The target was Immunity protein 50 from Gammaproteobacteria: MEVMDWRELQVFTGIDLNDSFVISWSLDKTCLVFELEASIWPESPAYKTPLANEYTCYRRMSLIFDQIESVDGLKPVEDVKPTSDPDMSKDYGCVDTLATTKFGYIMSGEFGVLKIVGGTLSLQFHT

The starting antibody Fv had these heavy (HC) and light (LC) chains, each numbered sequentially: VH: EVKLEESGGGLVQPGGSMKLSCAASGFQAYKHKLDWVRQSPEKGLEWVAEIGRSSIDPAIHYAESVKGRFTVSRDDSKSSVYLQMNSLRAEDTGIYYCSGARGIYWGQGTLVTVSA VL: QVVLTQSPGIMSASPGEKVTITCSASSSVKYFYWFQQKPGTSPKLWIYSTSKLESGVPARFRGSGSGTSYSLTISRMEAEDAATYYCQQLKGYPWTFGGGTKLEIK

Predicted structure:
Amino acid sequence: MEVMDWRELQVFTGIDLNDSFVISWSLDKTCLVFELEASIWPESPAYKTPLANEYTCYRRMSLIFDQIESVDGLKPVEDVKPTSDPDMSKDYGCVDTLATTKFGYIMSGEFGVLKIVGGTLSLQFHT
Amino acid sequence: EVKLEESGGGLVQPGGSMKLSCAASGFQAYKHKLDWVRQSPEKGLEWVAEIGRSSIDPAIHYAESVKGRFTVSRDDSKSSVYLQMNSLRAEDTGIYYCSGARGIYWGQGTLVTVSA
Amino acid sequence: QVVLTQSPGIMSASPGEKVTITCSASSSVKYFYWFQQKPGTSPKLWIYSTSKLESGVPARFRGSGSGTSYSLTISRMEAEDAATYYCQQLKGYPWTFGGGTKLEIK
């Protein structure tokens, strides 16, 4: 299986992971989920014209790795200090890297430097 | 209102160094991904570098023409992104802009002149 | 690296004329934008996602294209449309611009 950067994956068309905010993450058995405030470009069907007080379009989105065999390098949420914004919101930086590998995925951010074995990646926007 | 302000340009000799700043304000623009783009009469607009949004290890990318000579960085406490330019050449002469949100936001630019 | 070739480099048009500016890519691209720039000002995003007009852009402008062939069309030239137009592609790094088309009013 070819190694592909997230920018080459069709599922991320119109989504800028390097400009998104990580809100939280959880691992439940074989399901690893990241909750994002995702930065959305006009090429995504999820795009909406930014409001007058928005930097650009952001949408709440889950990044889901389902049926994984294992994950290594994930930090517990309590071990990571969030960034607090003036509006009292908190975030944990962005997804710095994400790529497919022959075994699954590699992914990095303030949540850790991850090796994800197996799994199927999907996205779910919240309304 | 988002505002991007470049500074630090001026005259420099070939082989010299210069550090540009981009101060970002409004809607927490300083936290977002930013790009450096330069413009010269000979080349028009040329993308130079990008730094990902603030995090411990933001993604950084460079144009081949500047790789190894230029370094982009950010300092969130000063709401700023920087471009450290070393080993400057005449062909680096131009107006340097910082830009955000895929070109929705642009600063006014700062002129860099590399001349003996 | 994807090379964008704009044509023509310079052109003139009378008020009311139809104007077409082309941009050819050396390989297929993922995101394609147009910028307008007037002397002494920063570039402005003009057309995004190939064909969508940025807020405030007059309806006489139209973007089109796919694959390696793109164009910006002005249905009826106005004096205020005189500017330099740049195409841009965003498919992996580096992100690249065309060389620009300087559009003048006759």

All structures and binding effects here were computed rather than measured, and may be mistaken.

The first design combined HC Lys33Tyr and LC Tyr33Leu. The lysine formed a salt bridge with target Asp16 and a backbone hydrogen bond to Asp19; the LC tyrosine grazed target Trp41 and Glu43. The variant was predicted to lose much of its affinity. It could not be placed reliably on the target; the missing charge was a plausible cause, though neither mutation was isolated.

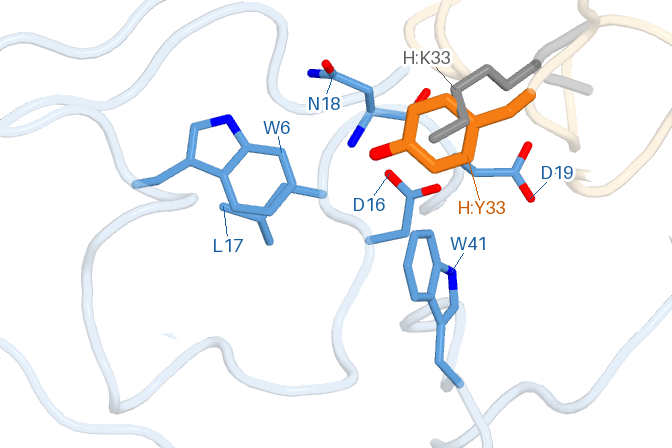
HC Lys33Tyr, overlaid on the earlier pose near target Asp16 and Asp19 (old side chain gray, new orange, target blue). Only one of the repeated predictions is pictured each time, with dashes for its possible hydrogen bonds; the text counts only contacts that most of the models share.

LC Tyr31Ser came with LC Trp95His. The tyrosine hydrogen-bonded to the target's Gly14 backbone and lay against Trp41 and Glu43; the tryptophan had no lasting contact. This pair was expected to bind far more weakly than the starting design. Serine bonded only to target Glu43, and LC Lys30 lost its bond to target Arg7, suggesting that a small hydroxyl group could not replace the ring's reach and packing.

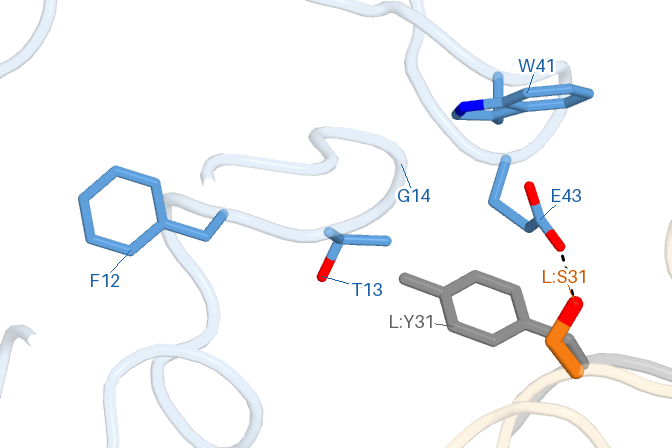
LC Tyr31Ser beside target Gly14, Trp41 and Glu43.

HC Gln28Thr and HC Ile104Thr replaced a glutamine resting on target Asp85 and an isoleucine without steady contact. The variant was predicted to bind more avidly than the start, and both mutations were kept. HC Thr28 only brushed target Tyr55, and HC Thr104 stayed unengaged. HC Ser54 gained a hydrogen bond to target Asp96 while other contacts disappeared, leaving the cause unclear.

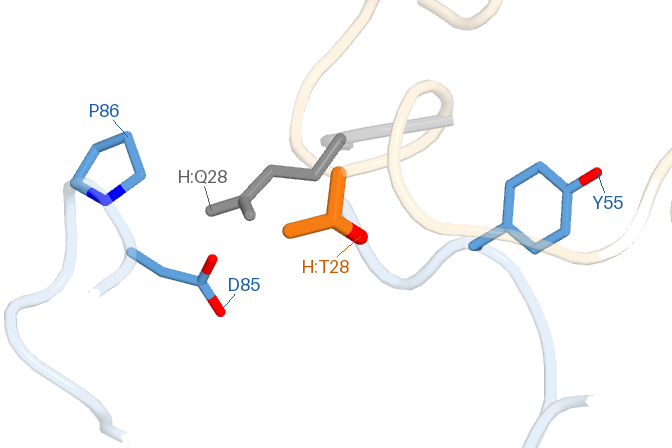
HC Gln28Thr near target Tyr55 and Asp85.

HC Tyr105Arg changed a ring that lay against target Tyr55 and hydrogen-bonded to its backbone. The prediction classed it as strongly affinity-reducing relative to the best design so far. Arginine kept those contacts and added a bond to the target's Glu54 backbone, but HC Lys31 lost its salt bridge to target Asp91, and HC His32 its bond to target Asp19. Those losses may have outweighed the gain.

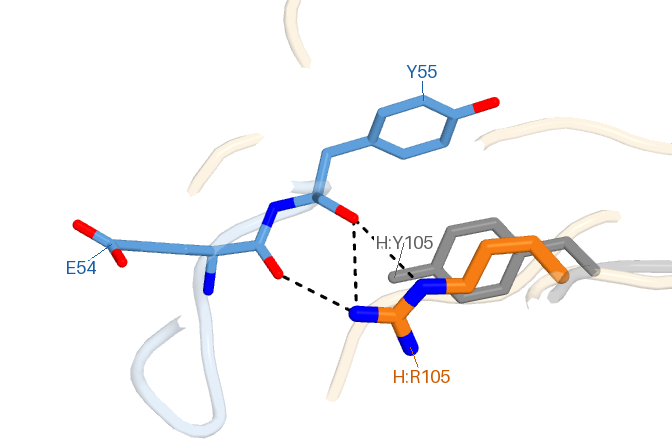
HC Tyr105Arg beside target Glu54 and Tyr55.

HC Lys33Arg altered the residue holding target Asp16 and Asp19. With this mutation applied, predicted binding went down. Arginine made the same contacts, although HC Ser54 let go of target Asp96. Perhaps the bulkier guanidinium fitted less comfortably despite carrying the same charge.

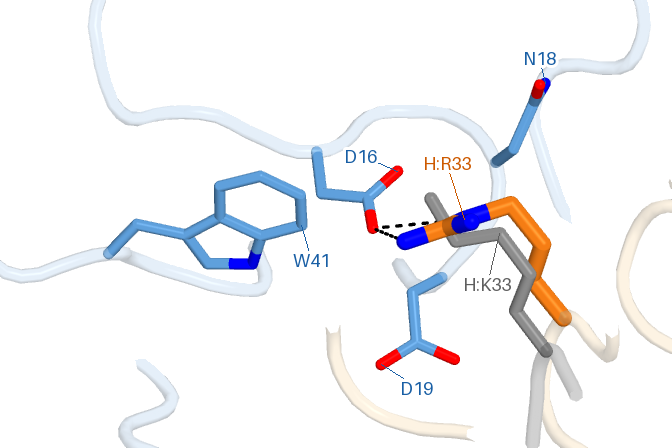
HC Lys33Arg with target Asp16 and Asp19.

HC Phe27Arg and HC Tyr105Asp replaced rings resting on target Asn53 and Tyr55, respectively. The modelled variant lost affinity. Arginine hydrogen-bonded to the backbone of target Glu54 and Tyr55, while aspartate scarcely reached Tyr55. Reduced packing or an added negative charge near this acidic surface could have been responsible, but the two mutations' effects could not be separated.

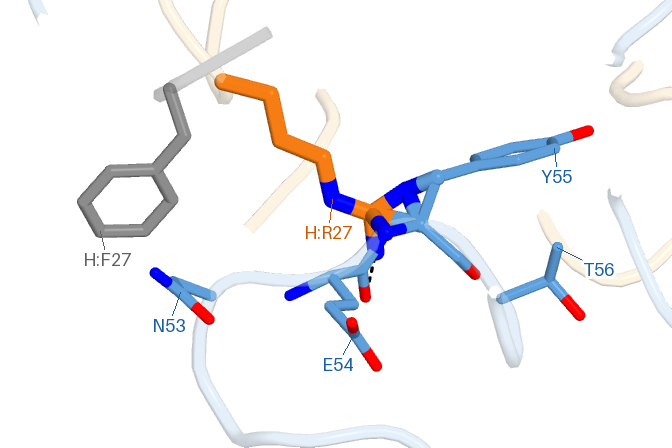
HC Phe27Arg near target Asn53, Glu54 and Tyr55.

HC Ser55Asn enlarged a serine that just grazed target Glu110. One would have expected much weaker binding than with the best design so far. Asparagine found no steady partner, and HC His32 lost its contacts with target Asp19. The larger side chain may have disturbed how the antibody sat.

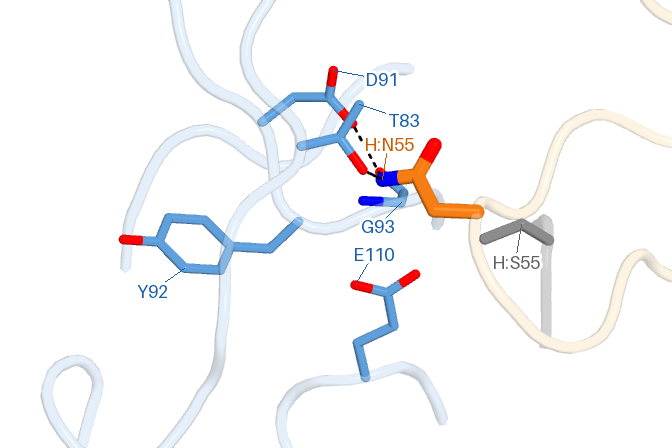
HC Ser55Asn near target Gly93 and Glu110.

HC Ala29Ser added a hydroxyl to an alanine touching target Tyr55. This design was computed to bind more avidly than the best design so far, and replaced it. Serine only skimmed target Phe21 and Asp85, but hydrogen bonds appeared from HC Thr28, Lys33 and Tyr105 to target Asn53, Tyr55 and Glu54, respectively. The benefit was probably indirect, through a resettling of CDR-H1.

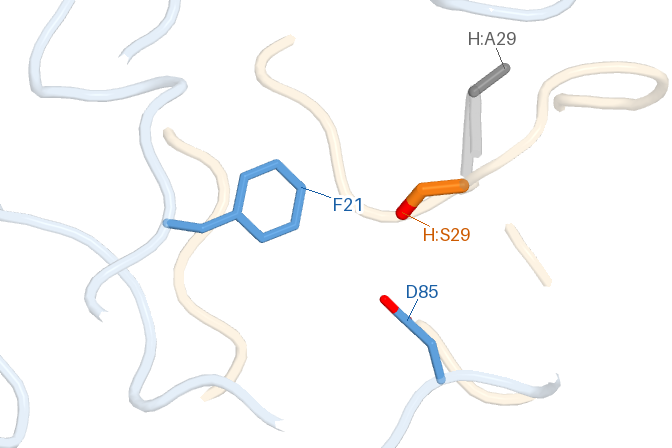
HC Ala29Ser near target Phe21 and Asp85, with the old binder overlaid on the new pose.

HC Arg53Val removed an arginine that paired with target Asp91, hydrogen-bonded to the Ser20 and Gly93 backbones and lay across Phe21. It was computed to be affinity-reducing. Valine preserved a main-chain bond to target Asn18 and some packing, but the salt bridge and side-chain hydrogen bonds vanished. The site apparently favored a long, positive donor.

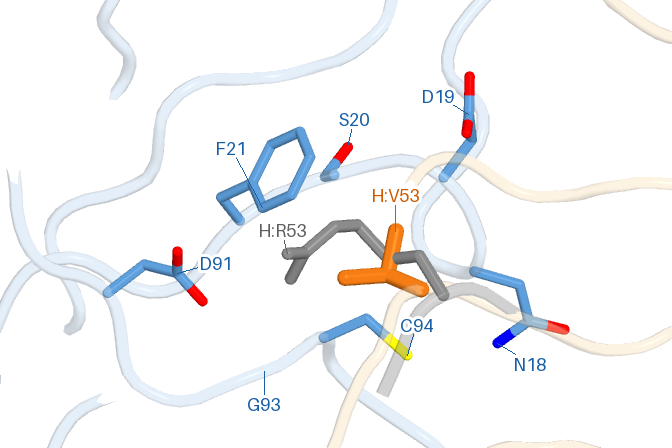
HC Arg53Val among target Asn18, Phe21, Asp91 and Gly93.

HC Arg102Phe was paired with HC Tyr105Phe. The arginine touched target Trp41 and Pro42 and hydrogen-bonded to Thr56; the tyrosine bonded to the target backbone at Glu54 and Tyr55. With both applied, modelled binding fell sharply. The phenylalanines still met target Trp41 and Tyr55 but made none of those hydrogen bonds, suggesting that packing alone was insufficient at one or both positions.

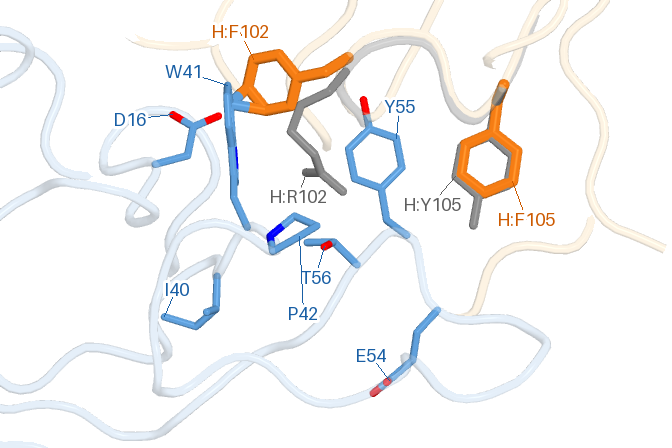
HC Arg102Phe and HC Tyr105Phe with target Trp41, Tyr55 and Thr56.

HC Tyr105Gln changed that same tyrosine, bonded to target Glu54 and Tyr55, on its own. The variant was predicted to keep about the same affinity and was not adopted. Glutamine hardly touched target Tyr55, while HC Val2, Lys31 and Ser55 picked up contacts. The tyrosine's bonds thus looked dispensable, perhaps because other residues compensated.

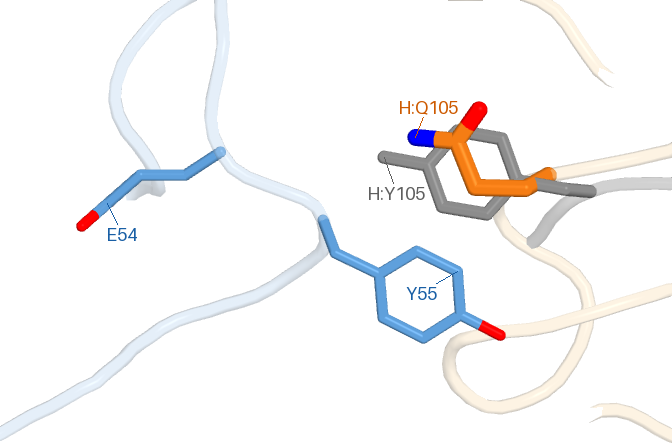
HC Tyr105Gln beside target Glu54 and Tyr55.

HC Ile56Tyr and HC Pro58Tyr replaced residues that both brushed target Asp96, the isoleucine also grazing Glu110. The expectation was for far weaker binding than with the best design so far. HC Tyr56 engaged target Glu110, and HC Tyr58 met target Asp96 and Thr97, but HC Arg53 and Ser54 lost bonds to the target backbone. Added bulk or the loss of proline's rigidity may have distorted CDR-H2.

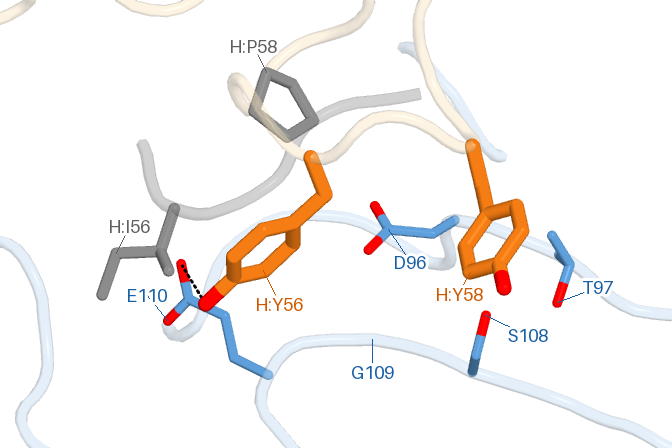
HC Ile56Tyr and HC Pro58Tyr near target Asp96, Thr97 and Glu110, with the old binder overlaid on the new pose.

HC His32Tyr changed a histidine nestled among target Phe21, Tyr55 and Tyr58 and hydrogen-bonded to Tyr58. The variant was predicted to bind less avidly than the best design so far. Of those contacts, tyrosine retained only target Tyr55, presumably being too large for this aromatic niche.

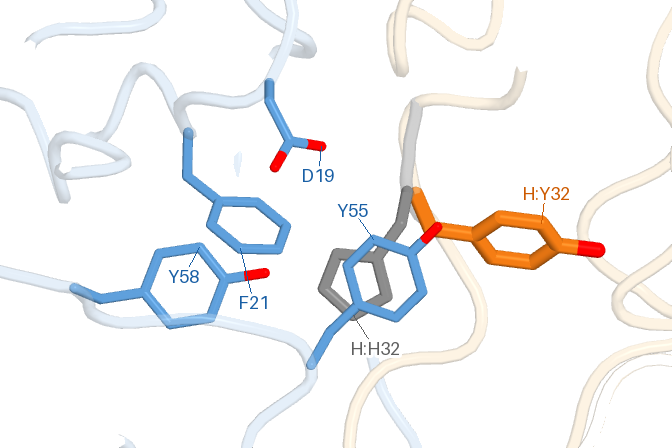
HC His32Tyr among target Phe21, Tyr55 and Tyr58.

HC Asp57Asn neutralized an aspartate in glancing contact with target Asp96. The prediction classed it as affinity-enhancing, and it was carried forward. HC Asn57 hydrogen-bonded through its backbone to target Asp96, and HC His32 regained its bond to target Asp19. Removing repulsion between two carboxylates probably let the loop settle closer.

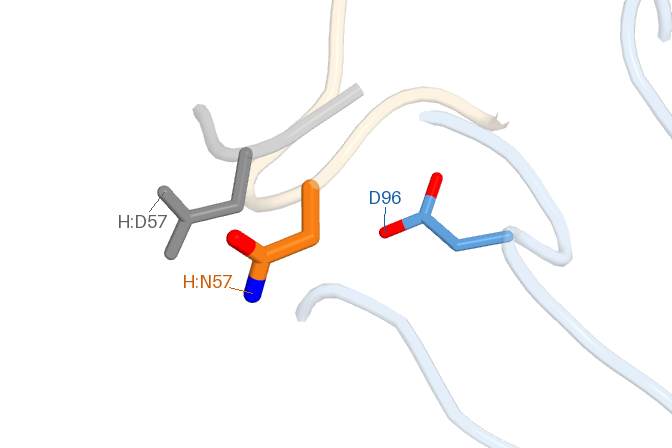
HC Asp57Asn beside target Asp96.

HC Asn57Lys and LC Tyr93Gly replaced that asparagine, bonded to target Asp96, and a tyrosine leaning on target Arg7. When both were applied, computed binding dropped steeply. Lysine made only fleeting contact with target Asp96 despite its opposite charge, and glycine had no side chain to offer Arg7. Either loss could have mattered.

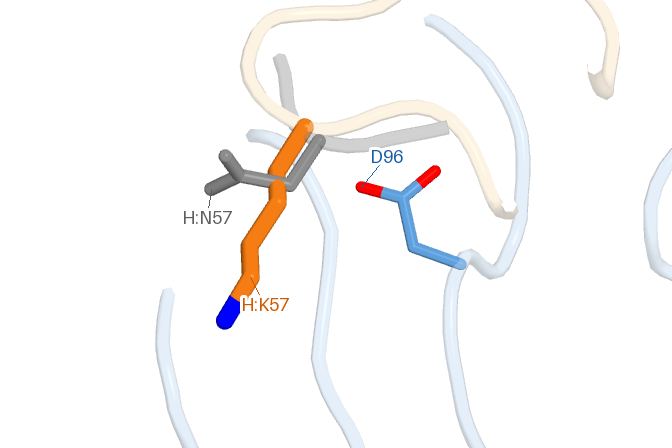
HC Asn57Lys beside target Asp96.

HC Ser55Thr came with HC Gly100Tyr. By now the serine touched target Gly93 and hydrogen-bonded to Asp96 and the Cys94 backbone; the glycine grazed target Tyr55. The variant suffered a large predicted loss of affinity. Threonine packed but made neither bond, while the new tyrosine met target Tyr55 as HC Val2 and Ser29 left it. Crowding at either site was plausible.

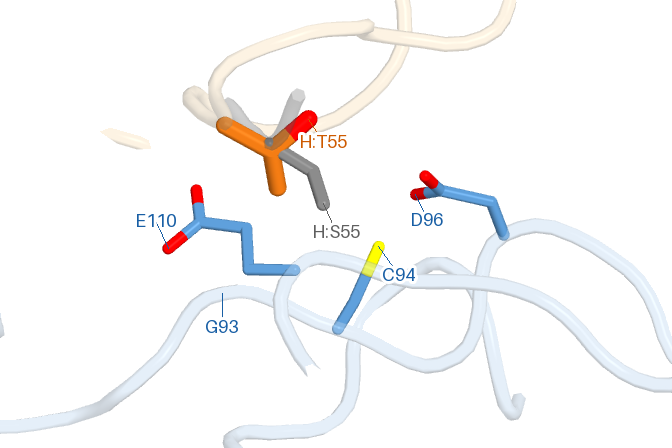
HC Ser55Thr with target Gly93, Cys94 and Asp96.

HC Lys33Thr shortened the residue that paired with target Asp16 and rested on Asp19. One would have expected it to bind far more weakly than the best design so far. Threonine added hydrogen bonds to target Asp19 and Tyr55 but gave up the salt bridge. Together with the milder penalty for arginine, this pointed to the importance of positive charge here.

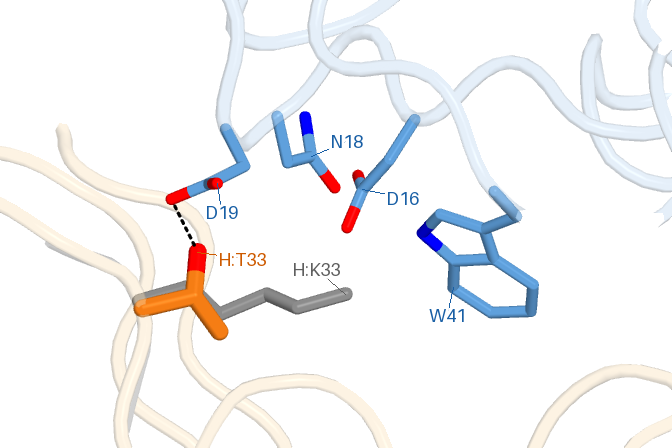
HC Lys33Thr with target Asp16 and Asp19.

The best design overall carried HC Gln28Thr, Ala29Ser, Asp57Asn and Ile104Thr, and was predicted to bind far better than the start, with a confidently modelled interface: VH: EVKLEESGGGLVQPGGSMKLSCAASGFTSYKHKLDWVRQSPEKGLEWVAEIGRSSINPAIHYAESVKGRFTVSRDDSKSSVYLQMNSLRAEDTGIYYCSGARGTYWGQGTLVTVSA VL: QVVLTQSPGIMSASPGEKVTITCSASSSVKYFYWFQQKPGTSPKLWIYSTSKLESGVPARFRGSGSGTSYSLTISRMEAEDAATYYCQQLKGYPWTFGGGTKLEIK

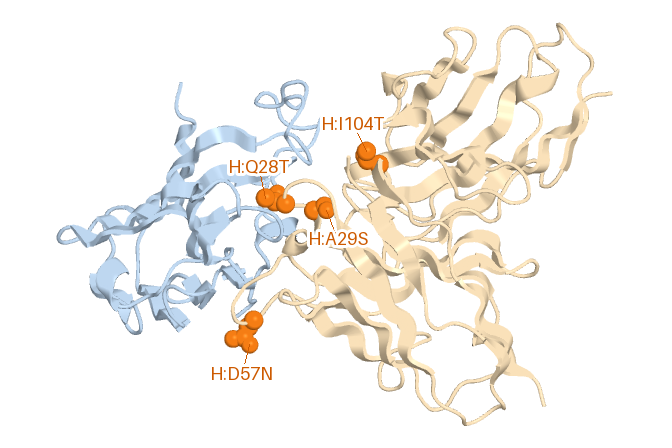
The final complex, with the target pale blue, the binder pale orange and the mutated side chains as orange spheres.

The predictions favored positive side chains against the target's aspartates: lysine at HC 33 for Asp16 and arginine at HC 53 for Asp91, with HC Lys31 also bridging Asp85 and Asp91. They preferred a compact histidine at HC 32 among the target's aromatic rings, serine at HC 29, and a small serine at HC 55 and neutral asparagine at HC 57 near target Asp96. Evidence from paired mutations alone supported the threonines at HC 28 and 104, HC Arg102 and LC Tyr31 around target Trp41, and LC Tyr93 against target Arg7. HC 105 accepted tyrosine or glutamine, but not arginine. The things to avoid were extra bulk in CDR-H2, an acid facing target Asp96, and new contacts bought at the cost of existing salt bridges.